Researcher: The target is a PAS domain-containing protein from Kiloniella, possibly just one domain of it: MEQYADLDNLSPPVLGVYKYWLTLPKCAGLPLKSSLDPVDIPTEHLPHVFLVQLEENPFAALIRLQGTYINHSIGEYFTNKYIDESTFGESATAILAGYEEAAQKRVAYVSHEEVYGISGQIMLVEAIHLPMVDEEGNVNYFLGALSRISGATNHDHEFRGRRWDVKAVSNIA

The starting design is a 64-residue minibinder: MTPEELFEYLKKKQGDKLEFAVGFRDEEIEYSDVEREVLEQYDKLTPEQKKEFIRLVWNAGENQ

Folding the sequences together gives this model.
Amino acid sequence: MEQYADLDNLSPPVLGVYKYWLTLPKCAGLPLKSSLDPVDIPTEHLPHVFLVQLEENPFAALIRLQGTYINHSIGEYFTNKYIDESTFGESATAILAGYEEAAQKRVAYVSHEEVYGISGQIMLVEAIHLPMVDEEGNVNYFLGALSRISGATNHDHEFRGRRWDVKAVSNIA
Amino acid sequence: MTPEELFEYLKKKQGDKLEFAVGFRDEEIEYSDVEREVLEQYDKLTPEQKKEFIRLVWNAGENQ
């Protein structure tokens, strides 16, 4: 049995975007990507949001959008970049496997990840990954939100968060 | 300044890095000069104009 996230312990942006995602019209049991309107996301959470587009043959994940909170927190601007070694280093394989498994199982999940700064500083982040479907019911996107929960902050631009380490993954019922 | 004019200003200054999701300032973030200028103009927008600006930025990544 997989570990399940405790909703009472989710950071406010993560919980807020999860609640928004639950409100959307569905196809085949999952929210339609076409129903996503960013103005309906609570404004205080919008900078925490990211959007990942999935590709097949081969499987790939493209970061379509990365909110300004994320950009400043990790010191990296990954909008329109693939999740691969150039963005997430050695962690890319595990992150991609997480998206591929979640898409196949049609489940949402929460991850906790360590992000490493230039001098070895460690930031712990919480991210949620919410599958979305096309009009045929195929998972083709993940809507996400990320928040720092502890550790170092990116003051004076000392972070370049290209080294990530996935610490925990929990499914959402 | 209209939301379209502000979006074009942002696009001119940041090019393909249209990553700026406005709406709520985070006091822990040290914004760039361009980001501060955009946030200042965004704050002057009406609520409906703010929504239009948000949609322009969001859709740029999906329709470029």
């Amino acid at each position: 049995m997989e570990q399940y996230a405790d909703l009472d312990n989710l950071s406010p942006p993560v919980l807020g975007v999860y609640k928004y995602w639950l409100t959307l019209p569905k196809c085949a049991g999952l929210p339609l990507k076409s129903s996503l309107d960013p103005v309906d996301i609570p404004t205080e959470h919008l900078p925490h949001v990211f959007l990942v587009q999935l590709e097949e043959n081969p499987f790939a994940a493209l970061i379509r959008l990365q909110g300004t909170y994320i950009n400043h927190s990790i010191g990296e601007y990954f909008t329109n970049k693939y999740i691969d070694e150039s963005t997430f280093g050695e962690s890319a394989t595990a992150i991609l496997a997480g998206y591929e498994e979640a898409a196949q199982k049609r489940v949402a999940y929460v991850s906790h990840e360590e992000v490493y700064g230039i001098s070895g500083q460690i930031m712990l982040v919480e991210a949620i990954h919410l599958p979305m479907v096309d009009e045929e019911g195929n998972v083709n996107y993940f809507l996400g939100a990320l928040s720092r929960i502890s550790g170092a902050t990116n003051h004076d631009h000392e972070f370049r968060g290209r080294r990530w380490d996935v610490k925990a993954v929990s499914n959402i019922a | 300044m209209t939301p379209e004019e502000l979006f074009e200003y942002l696009k001119k200054k940041q090019g393909d890095k249209l990553e700026f999701a406005v709406g709520f300032r985070d006091e822990e973030i040290e914004y760039s000069d361009v980001e501060r200028e955009v946030l200042e103009q965004y704050d002057k927008l009406t609520p409906e104009q703010k929504k239009e600006f948000i949609r322009l930025v969001w859709n740029a990544g999906e329709n470029q």

Where do they meet?

Modeller: The binder's third helix lays Ile54 and Trp58 across a hydrophobic patch formed by target Leu36, Pro38, Val39, Leu46, Val49 and Leu65. Alongside, binder Arg55 and Glu62 form salt bridges with target Asp37 and Lys33. A long binder loop runs past target Thr43, Thr68 and Asn71, and both this loop and the second helix reach target His72. All structures and outcomes here are computed rather than measured, with each effect read from how the predicted interfaces score against each other.

Researcher: With the starting design as the incumbent, what about valine in place of Ile29 and leucine in place of Lys51?

Modeller: That mutant is inferior by the score. Ile29 normally rests against target Tyr69 and His72, and Lys51 against target Val39. The model cannot place the mutant reliably, so there are no new contacts to interpret.

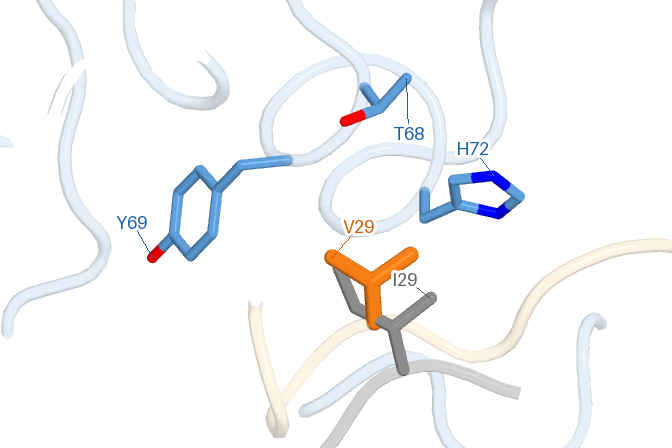
Valine in place of binder Ile29 near target Tyr69 and His72, with the old side chain gray, the new one orange and target residues blue. The close-ups each come from a single predicted structure, whose polar contacts are dashed; the text counts only contacts that most of the models share.

Researcher: And histidine in place of Tyr31?

Modeller: The score is essentially unchanged, and the incumbent stays. Either ring only grazes target His72, which suggests that this loop position contributes little.

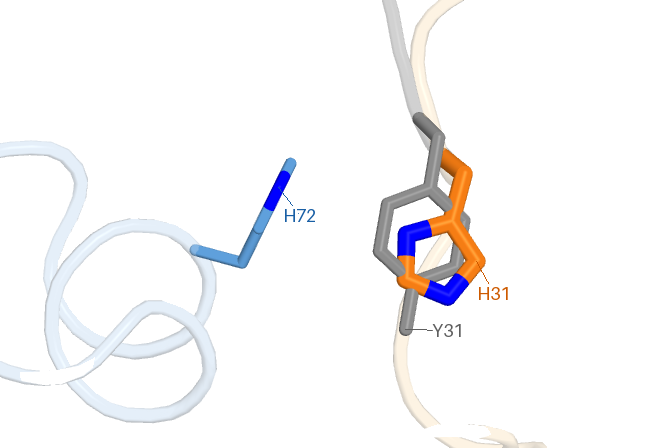
Histidine in place of binder Tyr31, beside target His72.

Researcher: What about serine in place of Glu19 with proline in place of Phe24?

Modeller: This mutant outperforms the incumbent in silico and replaces it. Glu19 lies against target Asn71 and Tyr77, whereas the shorter serine hydrogen-bonds to that asparagine. Proline keeps the phenylalanine's contacts with target Thr43 and Glu44 and may stiffen the loop. Either substitution could supply the gain.

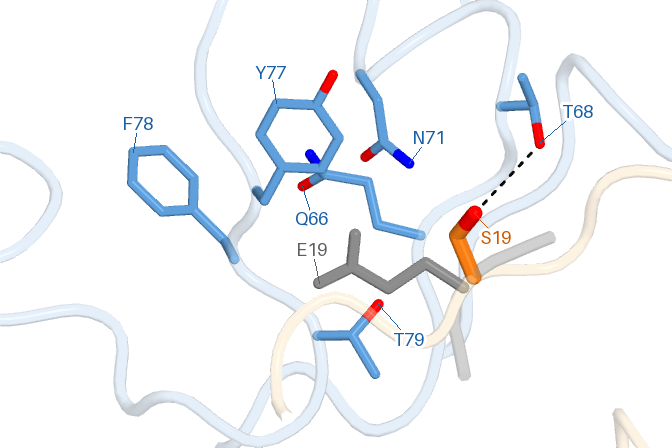
Serine in place of binder Glu19, near target Thr68, Asn71 and Tyr77.

Researcher: Leucine in place of Ile29, valine in place of Glu30 and glutamate in place of Tyr31?

Modeller: The predicted effect is negative. Val30 gains packing against target His155, but Leu29 only skims target Tyr69 and His72, and Glu31 has no stable partner. Binder Ala21 also loses its backbone hydrogen bond to target Thr68. Isoleucine's shape may suit those rings better, though this mutant does not isolate it.

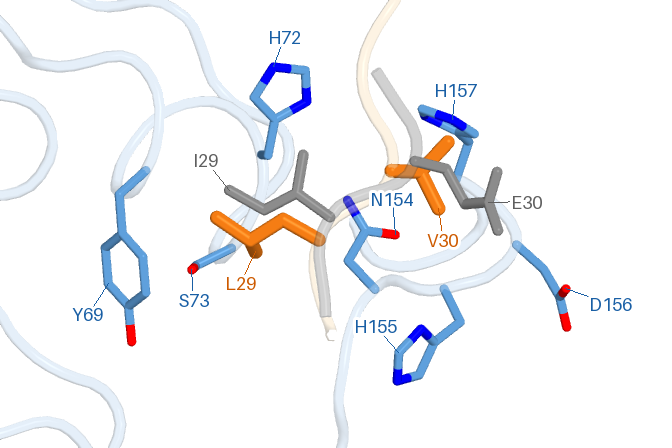
Valine in place of binder Glu30 and leucine in place of Ile29, near target Tyr69, His72 and His155.

Researcher: How does serine in place of Glu62 fare?

Modeller: It scores about level with the incumbent and is not kept. The salt bridge to target Lys33 goes, along with packing on target Leu51, and binder Phe20 loses its contacts as Ala21 meets target Leu46. The bridge appears dispensable in this design.

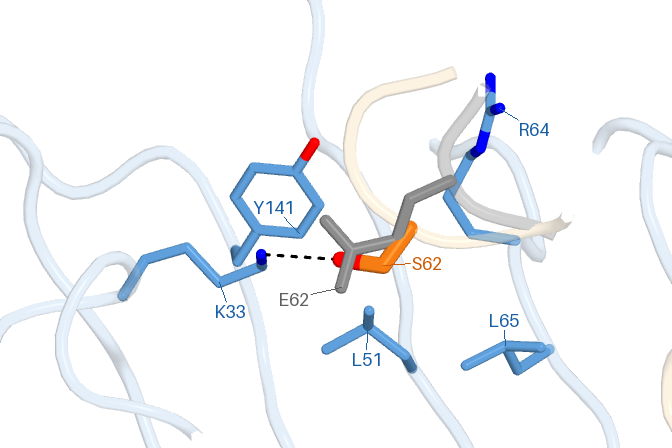
Serine in place of binder Glu62, near target Lys33, Leu51 and Leu65.

Researcher: Threonine in place of Glu28?

Modeller: The predicted effect is neutral, so glutamate stays. It only brushes target Arg148, Thr153 and His155, so little seems lost when threonine makes no lasting contact.

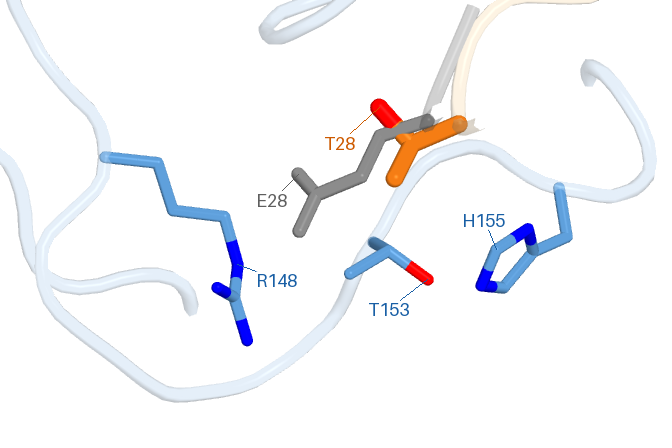
Threonine in place of binder Glu28, near target Arg148, Thr153 and His155.

Researcher: What happens with tyrosine in place of Val22 and lysine in place of Trp58?

Modeller: The mutant is far less likely to bind, by the model, which finds no dependable arrangement for it. Val22 is peripheral in the incumbent, but Trp58 covers target Leu36, Pro38, Val49, Leu51 and Leu65. Putting a charge on that greasy surface is probably costly, although the bulky tyrosine may contribute.

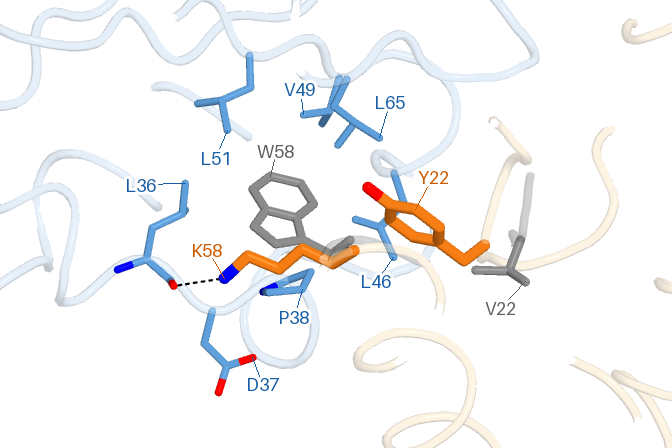
Lysine in place of binder Trp58 and tyrosine in place of Val22, with target Leu36, Pro38, Leu46, Val49 and Leu65.

Researcher: Serine in place of Phe20, together with glycine in place of Ile54?

Modeller: This pair underperforms badly in silico. Phe20's packing on target Leu46 and backbone bonds to Thr68 give way to serine contacts with target Leu65 and Thr79. Glycine loses nearly all of Ile54's contact with target Pro38, Val39 and Leu46, and may loosen the helix. New contacts from binder Ala21 and Glu28 apparently cannot make up for the missing hydrophobic bulk.

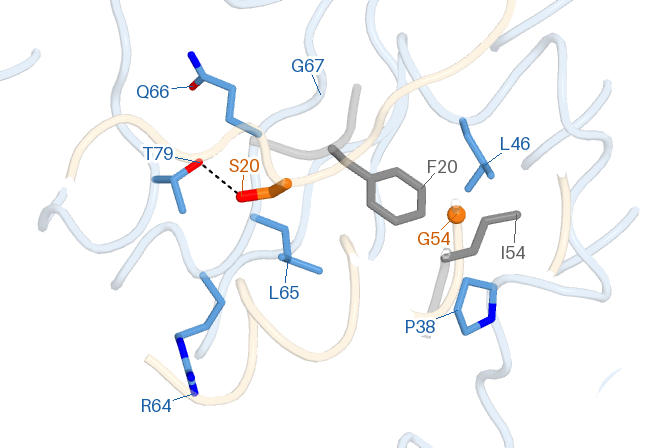
Serine in place of binder Phe20 and glycine in place of Ile54, near target Pro38, Leu46, Leu65 and Thr79.

Researcher: Asparagine in place of Pro24, tyrosine in place of Ile29 and histidine in place of Glu30?

Modeller: By the score, that combination is inferior. Asn24 meets target Pro47 instead of Thr43 and Glu44. Tyr29 adds target Thr68 to the isoleucine's partners, while His30 remains marginal. Binder Ala21 again loses its bond to target Thr68, so the loop may sit less well.

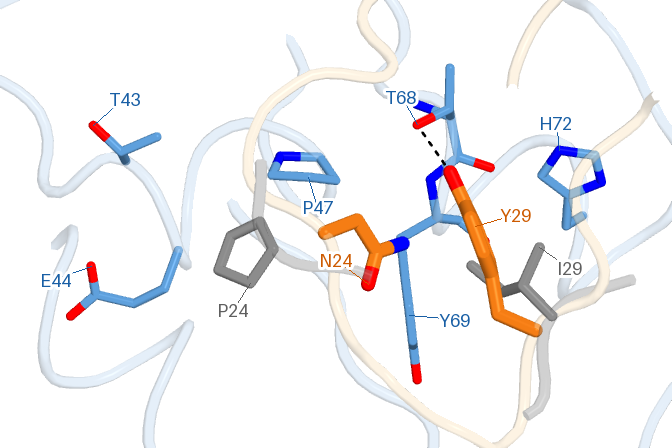
Tyrosine in place of binder Ile29 and asparagine in place of Pro24, near target Pro47, Thr68, Tyr69 and His72.

Researcher: What about lysine in place of Glu35, tyrosine in place of Arg55 and arginine in place of Glu62?

Modeller: The predicted effect is strongly negative, and the mutant's placement is uncertain. The original side chains provide a hydrogen bond to target His72 and salt bridges to target Asp37 and Lys33. Replacing them all, with two charges reversed, plausibly spoils the electrostatic match.

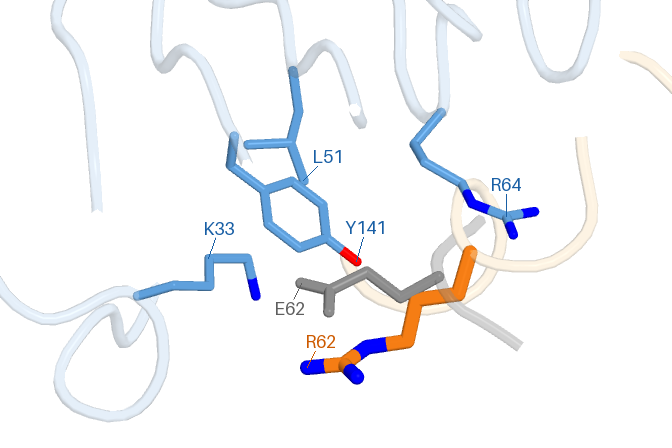
Arginine in place of binder Glu62, overlaid on the incumbent's pose near target Lys33, Leu51 and Arg64.

Researcher: Isoleucine in place of Phe20?

Modeller: It roughly ties with the incumbent, which stays. Isoleucine preserves the packing on target Leu46 and this position's backbone bonds to target Thr68, although binder Ala21 loses its own. An aromatic ring seems unnecessary here.

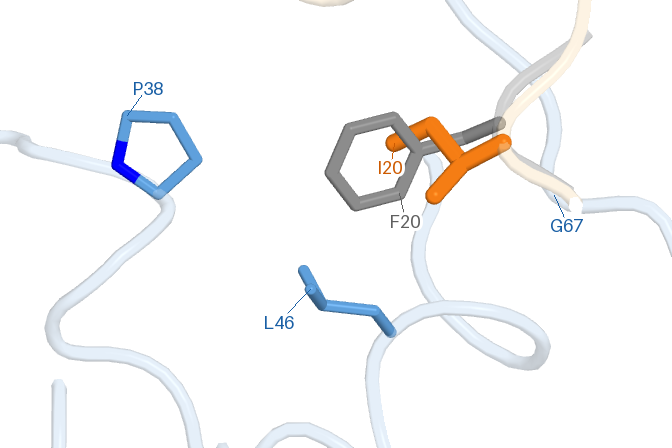
Isoleucine in place of binder Phe20, near target Pro38, Leu46 and Gly67.

Researcher: And leucine in place of Gly61?

Modeller: That mutant is far superior by the score and becomes the incumbent. Glycine hardly reaches target Arg64 and Leu65, whereas leucine packs against the latter. It probably extends the hydrophobic face of the third helix, and it generally favors a helix more than glycine does. Elsewhere, binder Val22, Glu28 and Glu62 gain contacts with target Thr43, Arg148 and Arg64, respectively, while some backbone bonding to target Thr68 is lost.

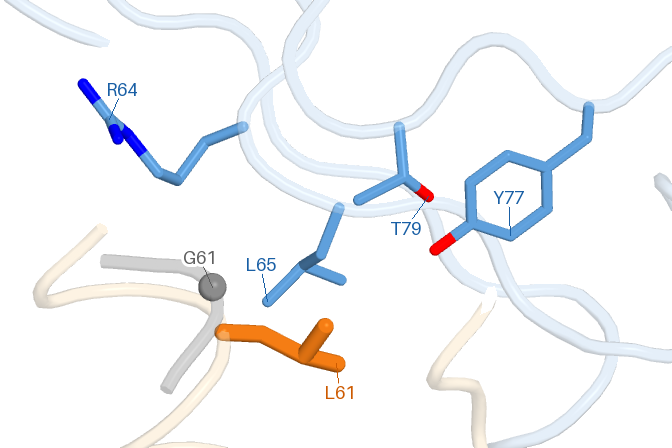
Leucine in place of binder Gly61, near target Arg64 and Leu65.

Researcher: Methionine in place of Phe20, asparagine in place of Ala21 and phenylalanine in place of Tyr42?

Modeller: By the model, this mutant is more likely to bind, and all three substitutions carry forward. Met20 keeps a backbone bond to target Thr68 and regains packing on target Leu46. Asn21 restores the backbone bond that alanine has lost, and Phe42 settles against target Thr43, which tyrosine only grazes. The individual contributions cannot be separated.

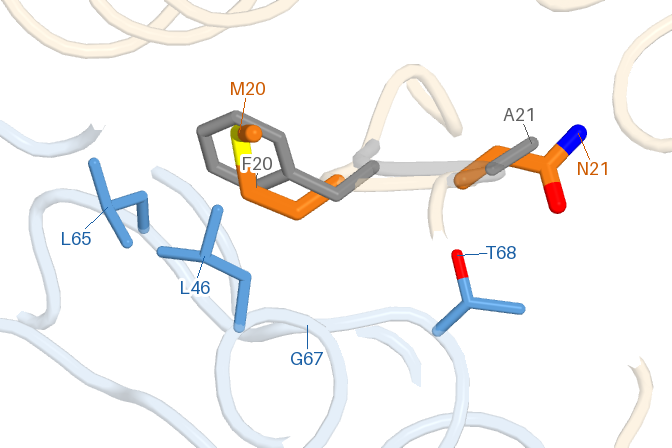
Methionine in place of binder Phe20 and asparagine in place of Ala21, near target Leu46 and Thr68.

Researcher: How about isoleucine in place of Pro24, proline in place of Glu30 and methionine in place of Phe42?

Modeller: They underperform by a wide margin in silico. Ile24 still meets target Glu44, but Pro30 trades a hydrogen bond to target His155 for packing on His157. Binder positions 42 and 22 both lose hold of target Thr43. Those losses may matter, as may moving a rigid proline along the loop.

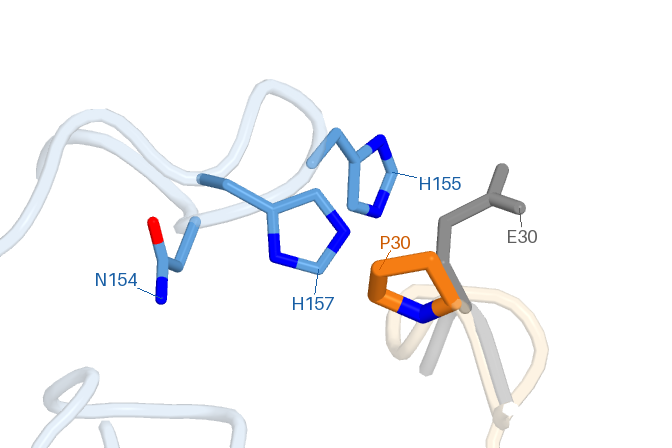
Proline in place of binder Glu30, near target Asn154, His155 and His157.

Researcher: Glutamine in place of Leu18, lysine in place of Glu62 and valine in place of Gln64?

Modeller: The mutant is far inferior by the score. Position 18 has little contact to lose, but Val64 drops the glutamine's backbone bond to target Arg64. Lys62 makes a backbone bond to that arginine, yet brings a positive charge close to target Lys33. Since serine is tolerated at 62, repulsion is a likelier cause than the missing salt bridge, though the other substitutions may share the blame.

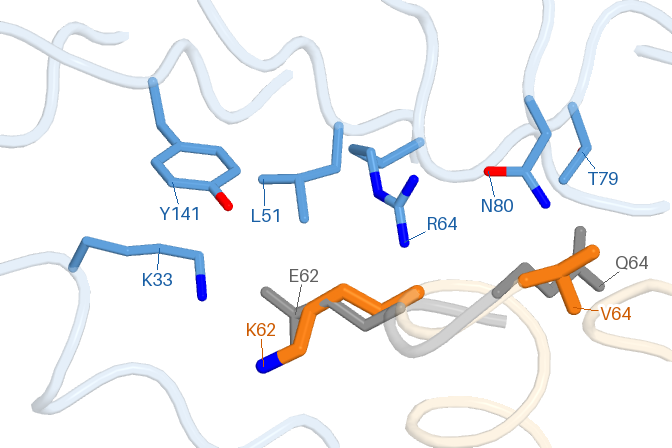
Lysine in place of binder Glu62 and valine in place of Gln64, near target Lys33 and Arg64.

Researcher: Phenylalanine in place of Trp58 with threonine in place of Glu62?

Modeller: This one is less likely to bind, by the model. The smaller ring keeps target Leu36, Pro38 and Leu65 but no longer reaches Val49. Threonine gives up target Lys33 and Leu51, making a backbone bond to target Arg64 and touching Leu65. Thinner coverage of the hydrophobic patch is a reasonable, unproven explanation.

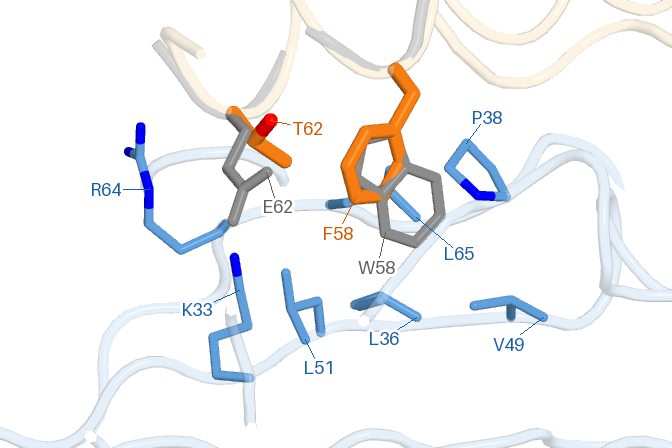
Phenylalanine in place of binder Trp58 and threonine in place of Glu62, near target Lys33, Pro38, Val49 and Leu65.

Researcher: What of glutamate in place of Pro24, asparagine in place of Glu35 and arginine in place of Lys51?

Modeller: The predicted effect is large and negative. Glu24 loses the proline's contact with target Glu44, and Asn35 loses the hydrogen bond and packing at target His72. Arg51 lies against target Val39 just as lysine does, so the contacts point more toward the other two substitutions.

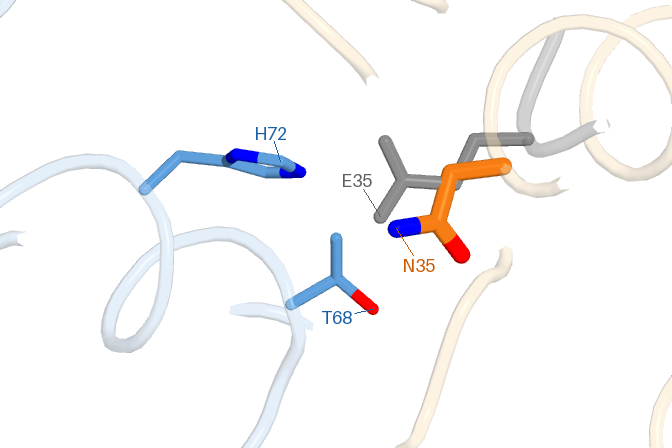
Asparagine in place of binder Glu35, near target Thr68 and His72.

Researcher: And valine in place of Pro24, aspartate in place of Glu35 and arginine in place of Lys51?

Modeller: This mutant also underperforms heavily in silico. Val24 and Arg51 retain their predecessors' partners, and Asp35 still hydrogen-bonds to target His72, though without packing against it. Binder Lys17, Val22 and Glu62 lose packing as well. These modest shifts do not fully explain so large a drop.

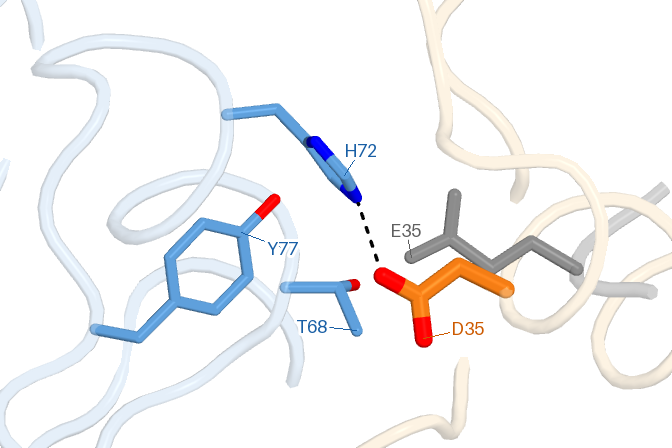
Aspartate in place of binder Glu35, near target Thr68, His72 and Tyr77.

Researcher: Which design is best overall?

Modeller: The one carrying Ser19, Met20, Asn21, Pro24, Phe42 and Leu61. It is far superior to the start by the score, and its interface is predicted with confidence. Its sequence is: MTPEELFEYLKKKQGDKLSMNVGPRDEEIEYSDVEREVLEQFDKLTPEQKKEFIRLVWNALENQ

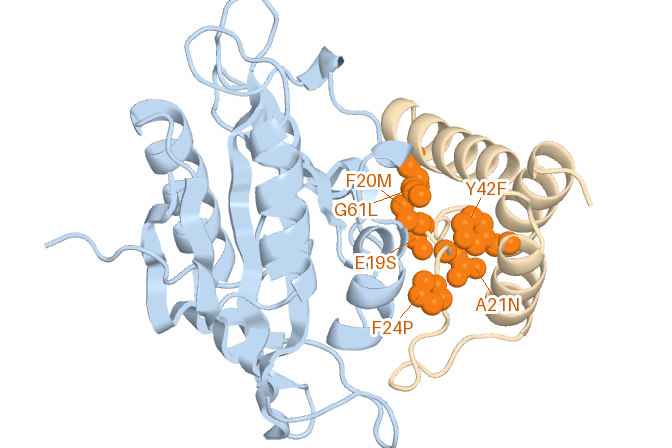
The final complex, with the target pale blue, the binder pale orange and side chains that differ from the start as orange spheres.

Researcher: So what does this target want from a binder?

Modeller: The predictions favor a helix with a broad hydrophobic face: Ile54 against target Pro38, Val39 and Leu46, Trp58 reaching target Val49, and Leu61 on target Leu65. That leucine is the only gain traced to a single substitution. At the edges, binder Arg55 and Glu62 complement target Asp37 and Lys33, although serine is tolerated at 62 in an earlier design.

In the binder's loop, they favor a small hydrogen-bonding residue at 19, a sizeable hydrophobic one at 20, proline at 24 and isoleucine at 29, with the backbone running along target Thr68. On the second helix, they favor glutamate at 35 for target His72 and phenylalanine at 42 for target Thr43.

They disfavor stripping hydrophobic bulk from binder positions 20, 54 and 58, putting a positive charge at 62, and replacing Pro24, Ile29 or Glu35. Most of these preferences come from combined substitutions, so the overall pattern is firmer than the case for any one residue.